# Reading an Antibody Interface on Arsenate Reductase, Edit by Edit

A proline sits in an exposed loop of this target, between a helix that ends in glycine and a tyrosine that follows it. It is rigid and nonpolar, and in the starting design three heavy-chain side chains crowd against it. The target is arsenate reductase from a Xanthomonadales bacterium, and the binder is an antibody Fv, a heavy-chain and a light-chain variable domain.

Target, arsenate reductase: MLTVYGIKQCDTCRKALKWLEAQGIDHRFHDFRVDGLSADLLQNWLGSPYAGKVVNRRSTTWRQLSDEQRQLEGAELVELLLERPTLIKRPVFTRDEIVAIGFKPAELAEL

Starting design, heavy chain then light chain: VH: EVQLVESGGGLVQPGGSLRLSCAASGFTFDYLKMSWVRQAPGKGLEWVATISFDGSAKYYLDSVKGRFTISRDSSKNTLYLQMNSLRAEDTAVYYCAPTGGSSFAYWGQGTLVTVSS VL: DIQMTQSPSSLSASVGDRVTITCKASQNIYSFLAWYQQKPGKAPKTLIYLASNLHTGVPSRFSGSGSGTDFTLTISSLQPEDFATYFCLQFASSRWTFGQGTKVEIK

Folding the sequences together gives this model.
Amino acid sequence: MLTVYGIKQCDTCRKALKWLEAQGIDHRFHDFRVDGLSADLLQNWLGSPYAGKVVNRRSTTWRQLSDEQRQLEGAELVELLLERPTLIKRPVFTRDEIVAIGFKPAELAEL
Amino acid sequence: EVQLVESGGGLVQPGGSLRLSCAASGFTFDYLKMSWVRQAPGKGLEWVATISFDGSAKYYLDSVKGRFTISRDSSKNTLYLQMNSLRAEDTAVYYCAPTGGSSFAYWGQGTLVTVSS
Amino acid sequence: DIQMTQSPSSLSASVGDRVTITCKASQNIYSFLAWYQQKPGKAPKTLIYLASNLHTGVPSRFSGSGSGTDFTLTISSLQPEDFATYFCLQFASSRWTFGQGTKVEIK
């Protein structure tokens, strides 16, 4: 089962869900703000091969951070992401583990 | 398979310089922070430096700050440690390591740096 | 910096014994902790990552537990090849910190 993590109001997440429906791909959506976001999930993502892609450095939320906040790592980064989930690059696609971050149809078609 | 190959070690006099390299393969280099760790003969492991995914942030052990520079080259999947003003206490085997999950908790064989008159 | 206090510094045990090694962090590191094994003249070998996950190819007699500040490495039935020094590492920050190490000697 493919799980799509994101924020329902995000344009990229909506595009991804429409694309998955059009392809007939079974999936479920997990909204950070509605369905929750845990330190355990973030620890696994930040400890994964996708760690460097987890934070969206082009987001409005990123631009609002101080220089000190932009340098946070590990445990402190987990706390920041829990407080401000719009920093998380989305959508995040998983099958138990991350298989893709961001909506790129060519990459998803190979799933 | 993940591979990490350190090189550039050798014998150098105090005050000298060396540049260490770590060639990485088997993972997406740009997705992971990279670190240098050293081990003096008969001693424990000591963290030396870390560089962020895009190279924008660098962190150093206090005793090497100002003398060592960590850098990375995404086009070559290679991590570097430029070591200047070397001291006897810098004598150690130097390892590189990525930060990350199960696939990336690997160590290379290390490269020996000996600083001696 | 985050301090890692590892205990004991050394121990002697017999083949078949259960061995327990602990690391305590000076602050919450969640599960950003790994355990390594090192034999003389060799590079460290990863045993456990993210506190409790067994690295590929590591025997199932090794296990890790804990989160937050208190972490444990357990060897359920010690084997002759397990004599080595064991280290924990916190990677909860960019300034990594290792435990002091535990030397395990087989009687």

Everything below is computed: a structure prediction model's view of the interface, not a laboratory assay, settles each outcome.

Residues are numbered sequentially along each chain, not by an antibody scheme. The loop proline is target Pro49. Heavy-chain Tyr31, Leu32 and Phe104 pack against it, and the Tyr31 backbone also hydrogen-bonds the backbone of target Gly52. Heavy-chain Lys33 forms a salt bridge with target Glu73. On the other side, light-chain Tyr30 and Phe32 cover a patch that includes target Gln43, Ala75 and Val78.

Each mutant starts from the parent, meaning the best design so far. Try to guess each answer before reading it.

## Heavy-chain Gly101→Tyr

Does heavy-chain Gly101→Tyr do anything to binding at all?

Result: Yes, it is predicted to weaken it, so the parent stays. Gly101 lies in CDR-H3, where its backbone hydrogen-bonds the backbone of target Gly47. With Tyr101, the model finds no placement it trusts. A likely reason is size: a large side chain appears where there was none, at a point of close backbone contact.

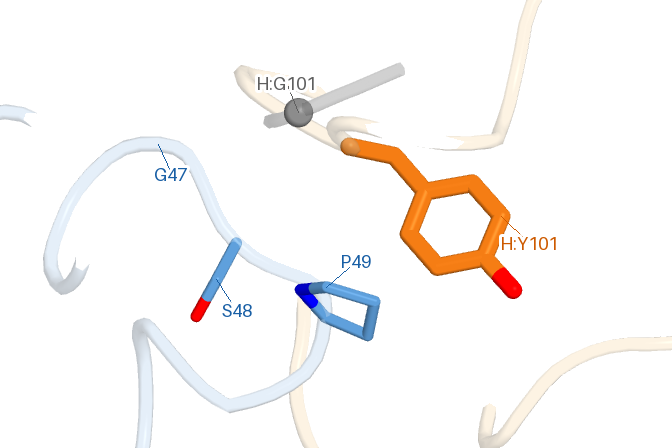
Close-up of heavy-chain Gly101→Tyr with target Gly47, Ser48 and Pro49; the old side chain is gray, the new one orange and the target's residues blue. In every panel, a dashed line is a polar contact in that particular model; some don't hold up in repeat predictions, and the text doesn't count them.

## Heavy-chain Phe104→Trp

I'd welcome your opinion on whether heavy-chain Phe104→Trp pushes the affinity of the binder up or down.

Result: Down, according to the prediction, and the parent is kept. Phe104, also in CDR-H3, packs against target Pro49. Trp104 is still aromatic, but its position at the interface is no longer predicted with confidence. The larger ring system may simply not fit in the space that Phe fills.

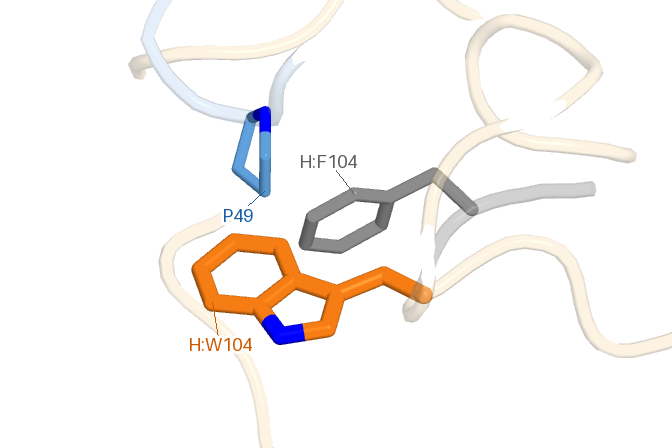
Close-up of heavy-chain Phe104→Trp with target Pro49.

## Heavy-chain Phe104→Tyr

Identify the impact of heavy-chain Phe104→Tyr on the binding strength of this binder.

Result: Predicted binding strength decreases, so this edit is dropped too. The starting contact is the same one, Phe104 against target Pro49, and the model cannot place Tyr104 reliably. Tyr is Phe plus a hydroxyl, so the inferred cost is a polar group brought to a nonpolar contact.

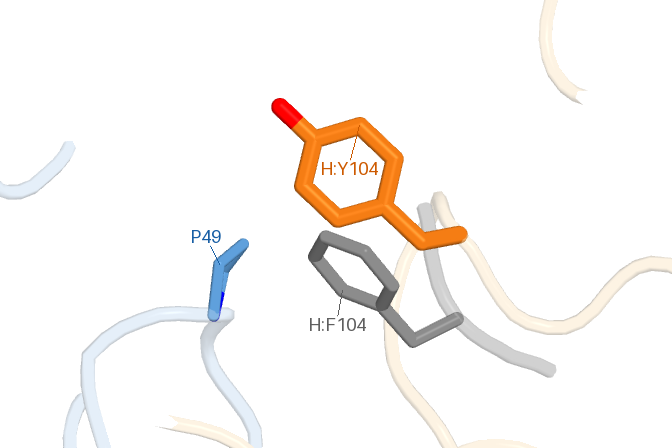
Close-up of heavy-chain Phe104→Tyr with target Pro49.

## Light-chain Ile29→Leu

How should the light-chain Ile29→Leu mutant be ranked against the parent in binding the target?

Result: Above the parent, by prediction, and it becomes the new parent. Residue 29 is in CDR-L1, at the margin of the interface. Ile29 only grazes target Ala75, and Leu29 does the same. The two side chains are equally large and equally nonpolar, and the contacts do not explain the gain.

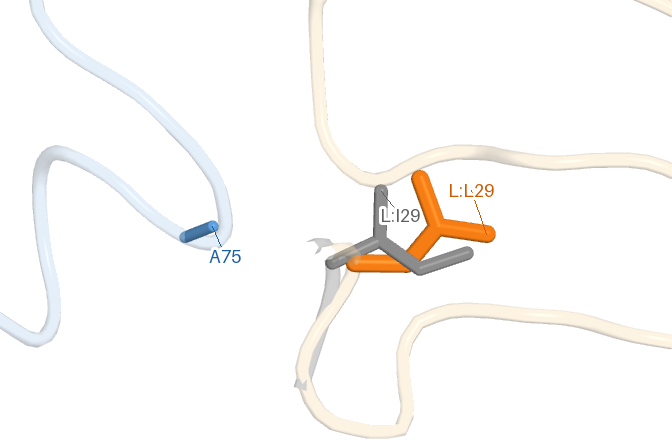
Close-up of light-chain Ile29→Leu with target Ala75.

## Light-chain Phe32→Ser

Does light-chain Phe32→Ser do anything to binding at all?

Result: Yes, it is predicted to weaken it, and by a large margin; the parent stands. Phe32 in CDR-L1 packs on target Gln43, Leu46, Gly74, Ala75 and Val78, a broad and mostly nonpolar surface. The model has no dependable position for Ser32. Ser is small and polar, so it probably cannot replace that hydrophobic cover.

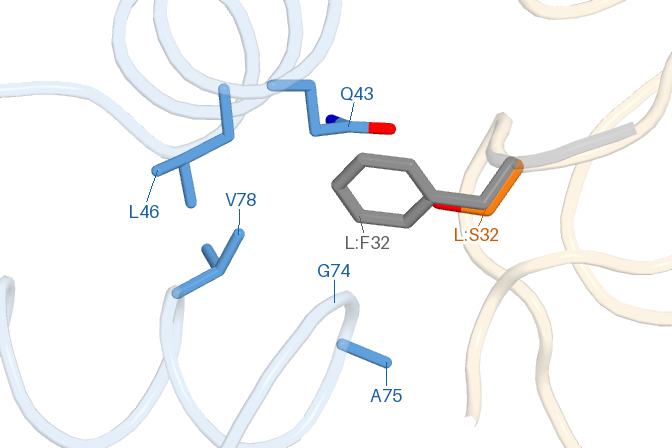
Close-up of light-chain Phe32→Ser, laid onto the parent's pose, with target Gln43, Leu46, Gly74, Ala75 and Val78.

## Heavy-chain Lys33→Asn, light-chain Phe32→Leu and light-chain Ala92→Ile

I'd welcome your opinion on whether heavy-chain Lys33→Asn, light-chain Phe32→Leu and light-chain Ala92→Ile together push the affinity of the binder up or down.

Result: Down, and far down, in the model's estimate; none of the three is carried forward. In the parent, Lys33 (CDR-H1) pairs with target Glu73, Phe32 covers its nonpolar patch, and the backbone of Ala92 (CDR-L3) hydrogen-bonds that of target Ala75. None of the replacements is placed with confidence. Leu32 stays nonpolar but lacks the aromatic ring, which may matter, though the blame cannot be divided among the three.

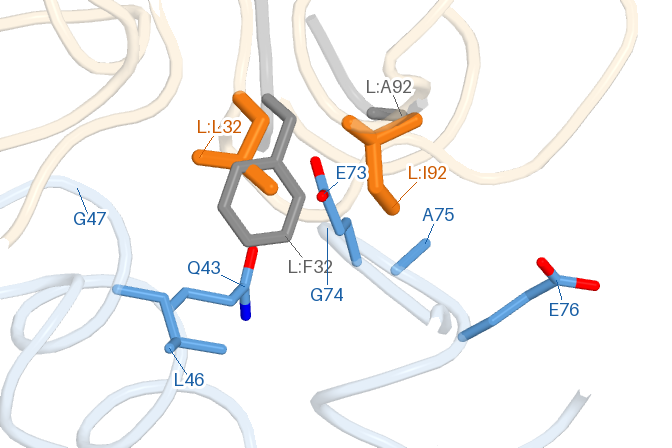
Close-up of light-chain Phe32→Leu and Ala92→Ile, laid onto the parent's pose, with target Gln43, Leu46, Gly47, Glu73, Gly74, Ala75 and Glu76.

## Heavy-chain Leu32→Ile, heavy-chain Phe104→Lys and light-chain Ser31→Gly

Identify the impact of heavy-chain Leu32→Ile, heavy-chain Phe104→Lys and light-chain Ser31→Gly on the binding strength of this binder.

Result: Predicted binding strength decreases greatly, and the parent remains. Leu32 and Phe104 both pack on target Pro49, while light-chain Ser31 hydrogen-bonds target Gln43 through its side chain and its backbone. The model is unsure where all three new residues go. Lys104 would bring a positive charge to a nonpolar contact, a plausible part of the loss, but no edit is tested alone here.

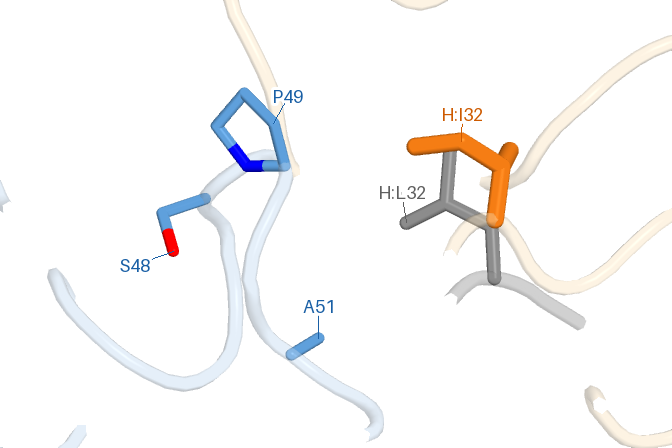
Close-up of heavy-chain Leu32→Ile, laid onto the parent's pose, with target Ser48, Pro49 and Ala51.

## Heavy-chain Tyr31→Ala, Leu32→Ser and Gly100→Ser

How should the heavy-chain Tyr31→Ala, Leu32→Ser and Gly100→Ser mutant be ranked against the parent in binding the target?

Result: Below the parent, by prediction, so the parent is unchanged. Here the new contacts can be read. Ala31 keeps the backbone bond to target Gly52 and the packing on Lys53, but loses Pro49 and Tyr50. Ser32 has no lasting contact, and Ser100, like Gly100 before it, makes only marginal ones. The likely cost is the nonpolar cover that Tyr31 and Leu32 gave Pro49, although the edits were made together.

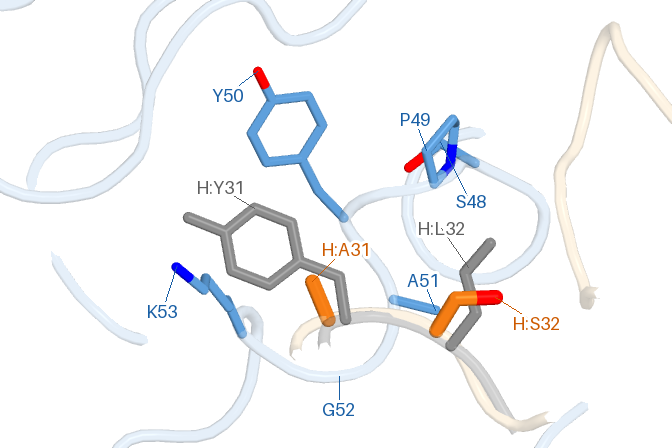
Close-up of heavy-chain Tyr31→Ala and Leu32→Ser with target Ser48, Pro49, Tyr50, Ala51, Gly52 and Lys53.

## Heavy-chain Tyr31→Glu, heavy-chain Tyr59→His and light-chain Ala92→Asp

Does the set heavy-chain Tyr31→Glu, heavy-chain Tyr59→His and light-chain Ala92→Asp do anything to binding at all?

Result: Yes, it is predicted to weaken it, and the parent holds. Tyr31 packs on target Pro49, Tyr50 and Lys53; Tyr59 (CDR-H2) lightly touches Gln71 and Glu73; Ala92 bonds backbone to backbone with Ala75. No new residue gets a trustworthy position. Glu31 puts a charge where an aromatic ring met Pro49 and Tyr50, which may contribute, but the three effects cannot be separated.

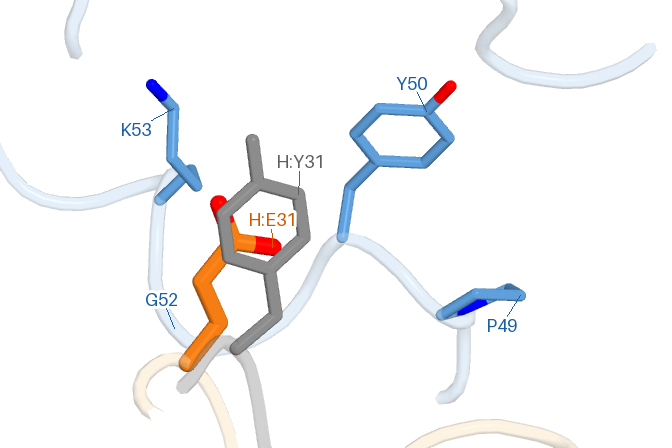
Close-up of heavy-chain Tyr31→Glu, laid onto the parent's pose, with target Pro49, Tyr50, Gly52 and Lys53.

## Heavy-chain Phe104→Tyr, light-chain Phe32→Trp and light-chain Ser94→Arg

I'd welcome your opinion on whether heavy-chain Phe104→Tyr, light-chain Phe32→Trp and light-chain Ser94→Arg push the affinity of the binder up or down.

Result: Down, and by a wide margin, in the prediction; the parent is retained. Phe104 packs on target Pro49, light-chain Phe32 covers its five-residue patch, and Ser94 (CDR-L3) hydrogen-bonds Glu73. Confidence is lost at all three positions. Trp32 keeps an aromatic ring but is bulkier than Phe, so crowding is one possible reason among several.

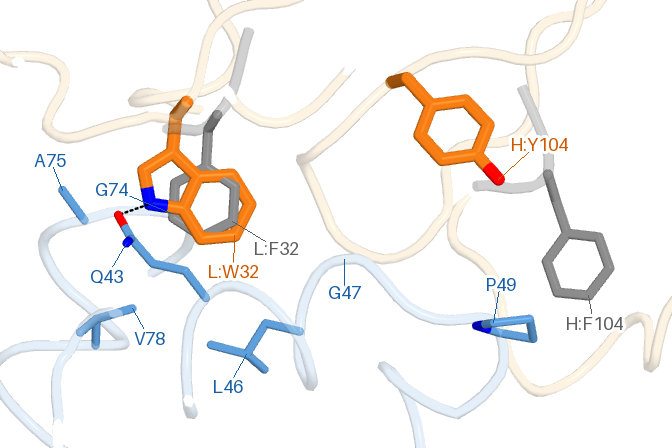
Close-up of light-chain Phe32→Trp and heavy-chain Phe104→Tyr with target Gln43, Leu46, Gly47, Pro49, Gly74, Ala75 and Val78.

## Heavy-chain Tyr31→Trp, heavy-chain Ser56→Ala and light-chain Phe32→Pro

Identify the impact of heavy-chain Tyr31→Trp, heavy-chain Ser56→Ala and light-chain Phe32→Pro on the binding strength of this binder.

Result: Predicted binding strength decreases sharply, and nothing is carried forward. Tyr31 and light-chain Phe32 hold their usual contacts in the parent, while Ser56 (CDR-H2) has no steady one to lose. The model commits to no position for the new residues. Pro32 has no aromatic ring to spread over the nonpolar patch, a likely but unisolated factor.

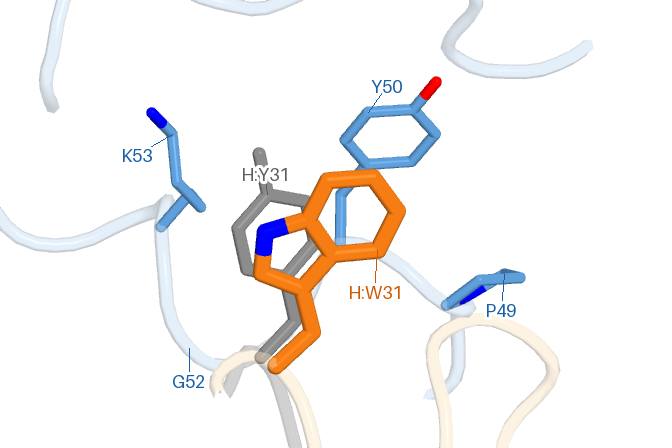
Close-up of heavy-chain Tyr31→Trp, laid onto the parent's pose, with target Pro49, Tyr50, Gly52 and Lys53.

## Heavy-chain Tyr31→Ile, Lys33→Ser and Thr99→Phe

How should the heavy-chain Tyr31→Ile, Lys33→Ser and Thr99→Phe mutant be ranked against the parent in binding the target?

Result: Above the parent, by prediction, and all three edits enter the new parent. Ile31 still packs on target Pro49 and Lys53 but gives up Tyr50 and the backbone bond to Gly52. Ser33 loses the salt bridge with Glu73 and gains no steady contact. Phe99 (CDR-H3), where Thr99 touched nothing steadily, now brushes Leu46 and Ala51. More is lost than gained, so the contacts do not explain the improvement.

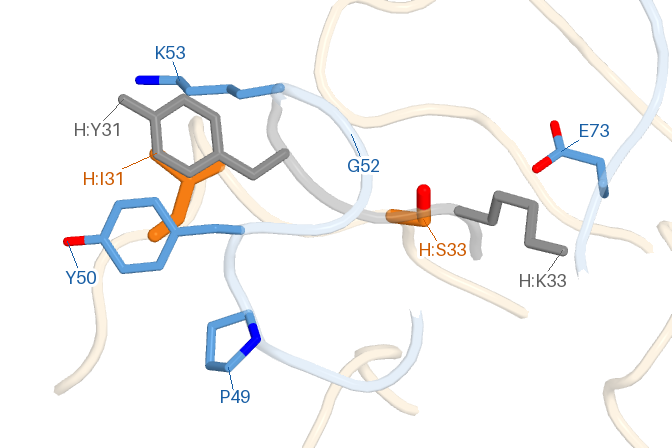
Close-up of heavy-chain Tyr31→Ile and Lys33→Ser with target Pro49, Tyr50, Gly52, Lys53 and Glu73.

## Heavy-chain Gly101→Ser, light-chain Tyr30→Asn and light-chain Leu50→Phe

Does the set heavy-chain Gly101→Ser, light-chain Tyr30→Asn and light-chain Leu50→Phe do anything to binding at all?

Result: Yes, it is predicted to weaken it severely, so the parent stays. Light-chain Tyr30 packs on target Ala39, Gln43, Ala75 and Val78 and hydrogen-bonds Glu79; Leu50 (CDR-L2) packs on Gly47, which the Gly101 backbone also bonds. All three replacements lack a confident position. Asn30 is smaller and not aromatic, so lost packing is a fair guess, with the other two edits equally under suspicion.

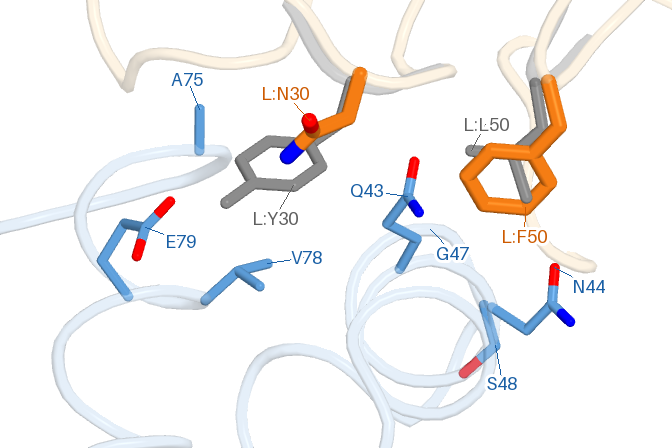
Close-up of light-chain Tyr30→Asn and Leu50→Phe, laid onto the parent's pose, with target Gln43, Asn44, Gly47, Ser48, Ala75, Val78 and Glu79.

## Heavy-chain Ser102→Asn

I'd welcome your opinion on whether heavy-chain Ser102→Asn pushes the affinity of the binder up or down.

Result: Down, and strongly, as modelled; the parent is kept. Ser102 is in CDR-H3 and has no steady target contact in the parent, while Asn102 cannot be placed with confidence. The contacts do not show why so modest an edit costs so much.

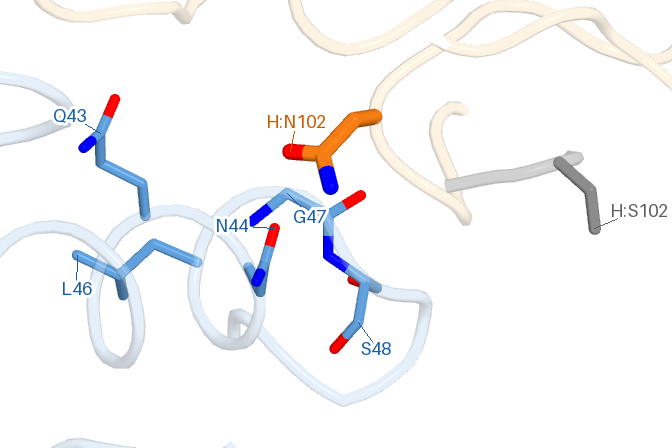
Close-up of heavy-chain Ser102→Asn, laid onto the parent's pose, with target Gln43, Asn44, Leu46, Gly47 and Ser48.

## Heavy-chain Ile31→Phe, Ser103→Pro and Phe104→Thr

Identify the impact of heavy-chain Ile31→Phe, Ser103→Pro and Phe104→Thr on the binding strength of this binder.

Result: Predicted binding strength increases by a large margin, and the three edits join the parent. Phe31 packs on target Pro49, Tyr50 and Lys53, and the backbone bond to Gly52 returns. Pro103, replacing a Ser without steady contact, packs on Pro49. Residue 104 touches nothing steadily before or after. Heavy-chain Ser33 and light-chain Ser94 now hydrogen-bond Glu73, while heavy-chain Tyr59 loses its bond there. Added nonpolar cover on Pro49 is a reasonable explanation, shared among the edits.

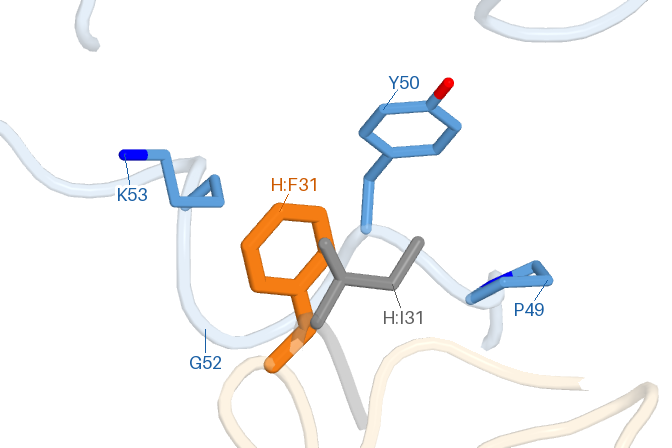
Close-up of heavy-chain Ile31→Phe with target Pro49, Tyr50, Gly52 and Lys53.

## The best design

The last mutant is the best overall, predicted to bind far better than the start. It carries light-chain Leu29 and heavy-chain Phe31, Ser33, Phe99, Pro103 and Thr104.

Final design, heavy chain then light chain: VH: EVQLVESGGGLVQPGGSLRLSCAASGFTFDFLSMSWVRQAPGKGLEWVATISFDGSAKYYLDSVKGRFTISRDSSKNTLYLQMNSLRAEDTAVYYCAPFGGSPTAYWGQGTLVTVSS VL: DIQMTQSPSSLSASVGDRVTITCKASQNLYSFLAWYQQKPGKAPKTLIYLASNLHTGVPSRFSGSGSGTDFTLTISSLQPEDFATYFCLQFASSRWTFGQGTKVEIK

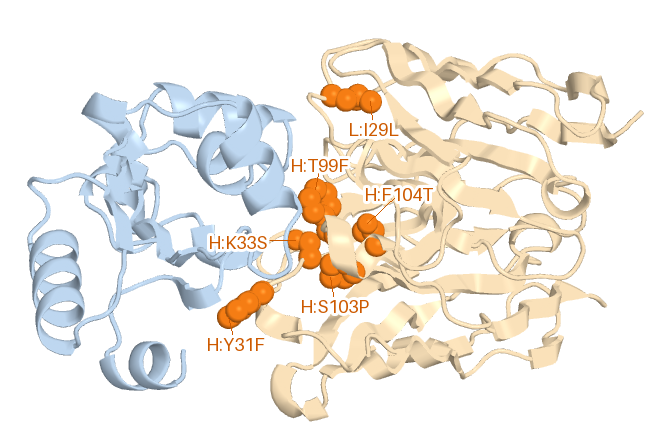
The whole final complex, with the target pale blue, the binder pale orange and the side chains that differ from the start as orange spheres.

## What this target wants from a binder

The predictions favor nonpolar cover on target Pro49. At heavy-chain 31, an aromatic Phe looks best, and Ile is tolerated; Ala, Glu and Trp appear only in losing sets. Leu32 and Pro103 complete the cover.

Light-chain 32 gives the firmest lesson: keep Phe. Ser alone is very costly, and Leu, Trp and Pro all sit in mutants that fall far behind. Light-chain Tyr30 also seems worth keeping, for its packing and its bond to Glu79, though it is tested only in company.

Glu73 accepts a small polar partner. Ser at heavy-chain 33 and light-chain 94 serves in the final design, so the original Lys salt bridge is not essential.

In CDR-H3, the predictions favor leaving Gly101 and Ser102 alone. At 104, Trp and Tyr each hurt the early design, yet Thr fits once its neighbors have changed, so that position depends on context. Leu at light-chain 29 helps by itself, for reasons the contacts do not reveal.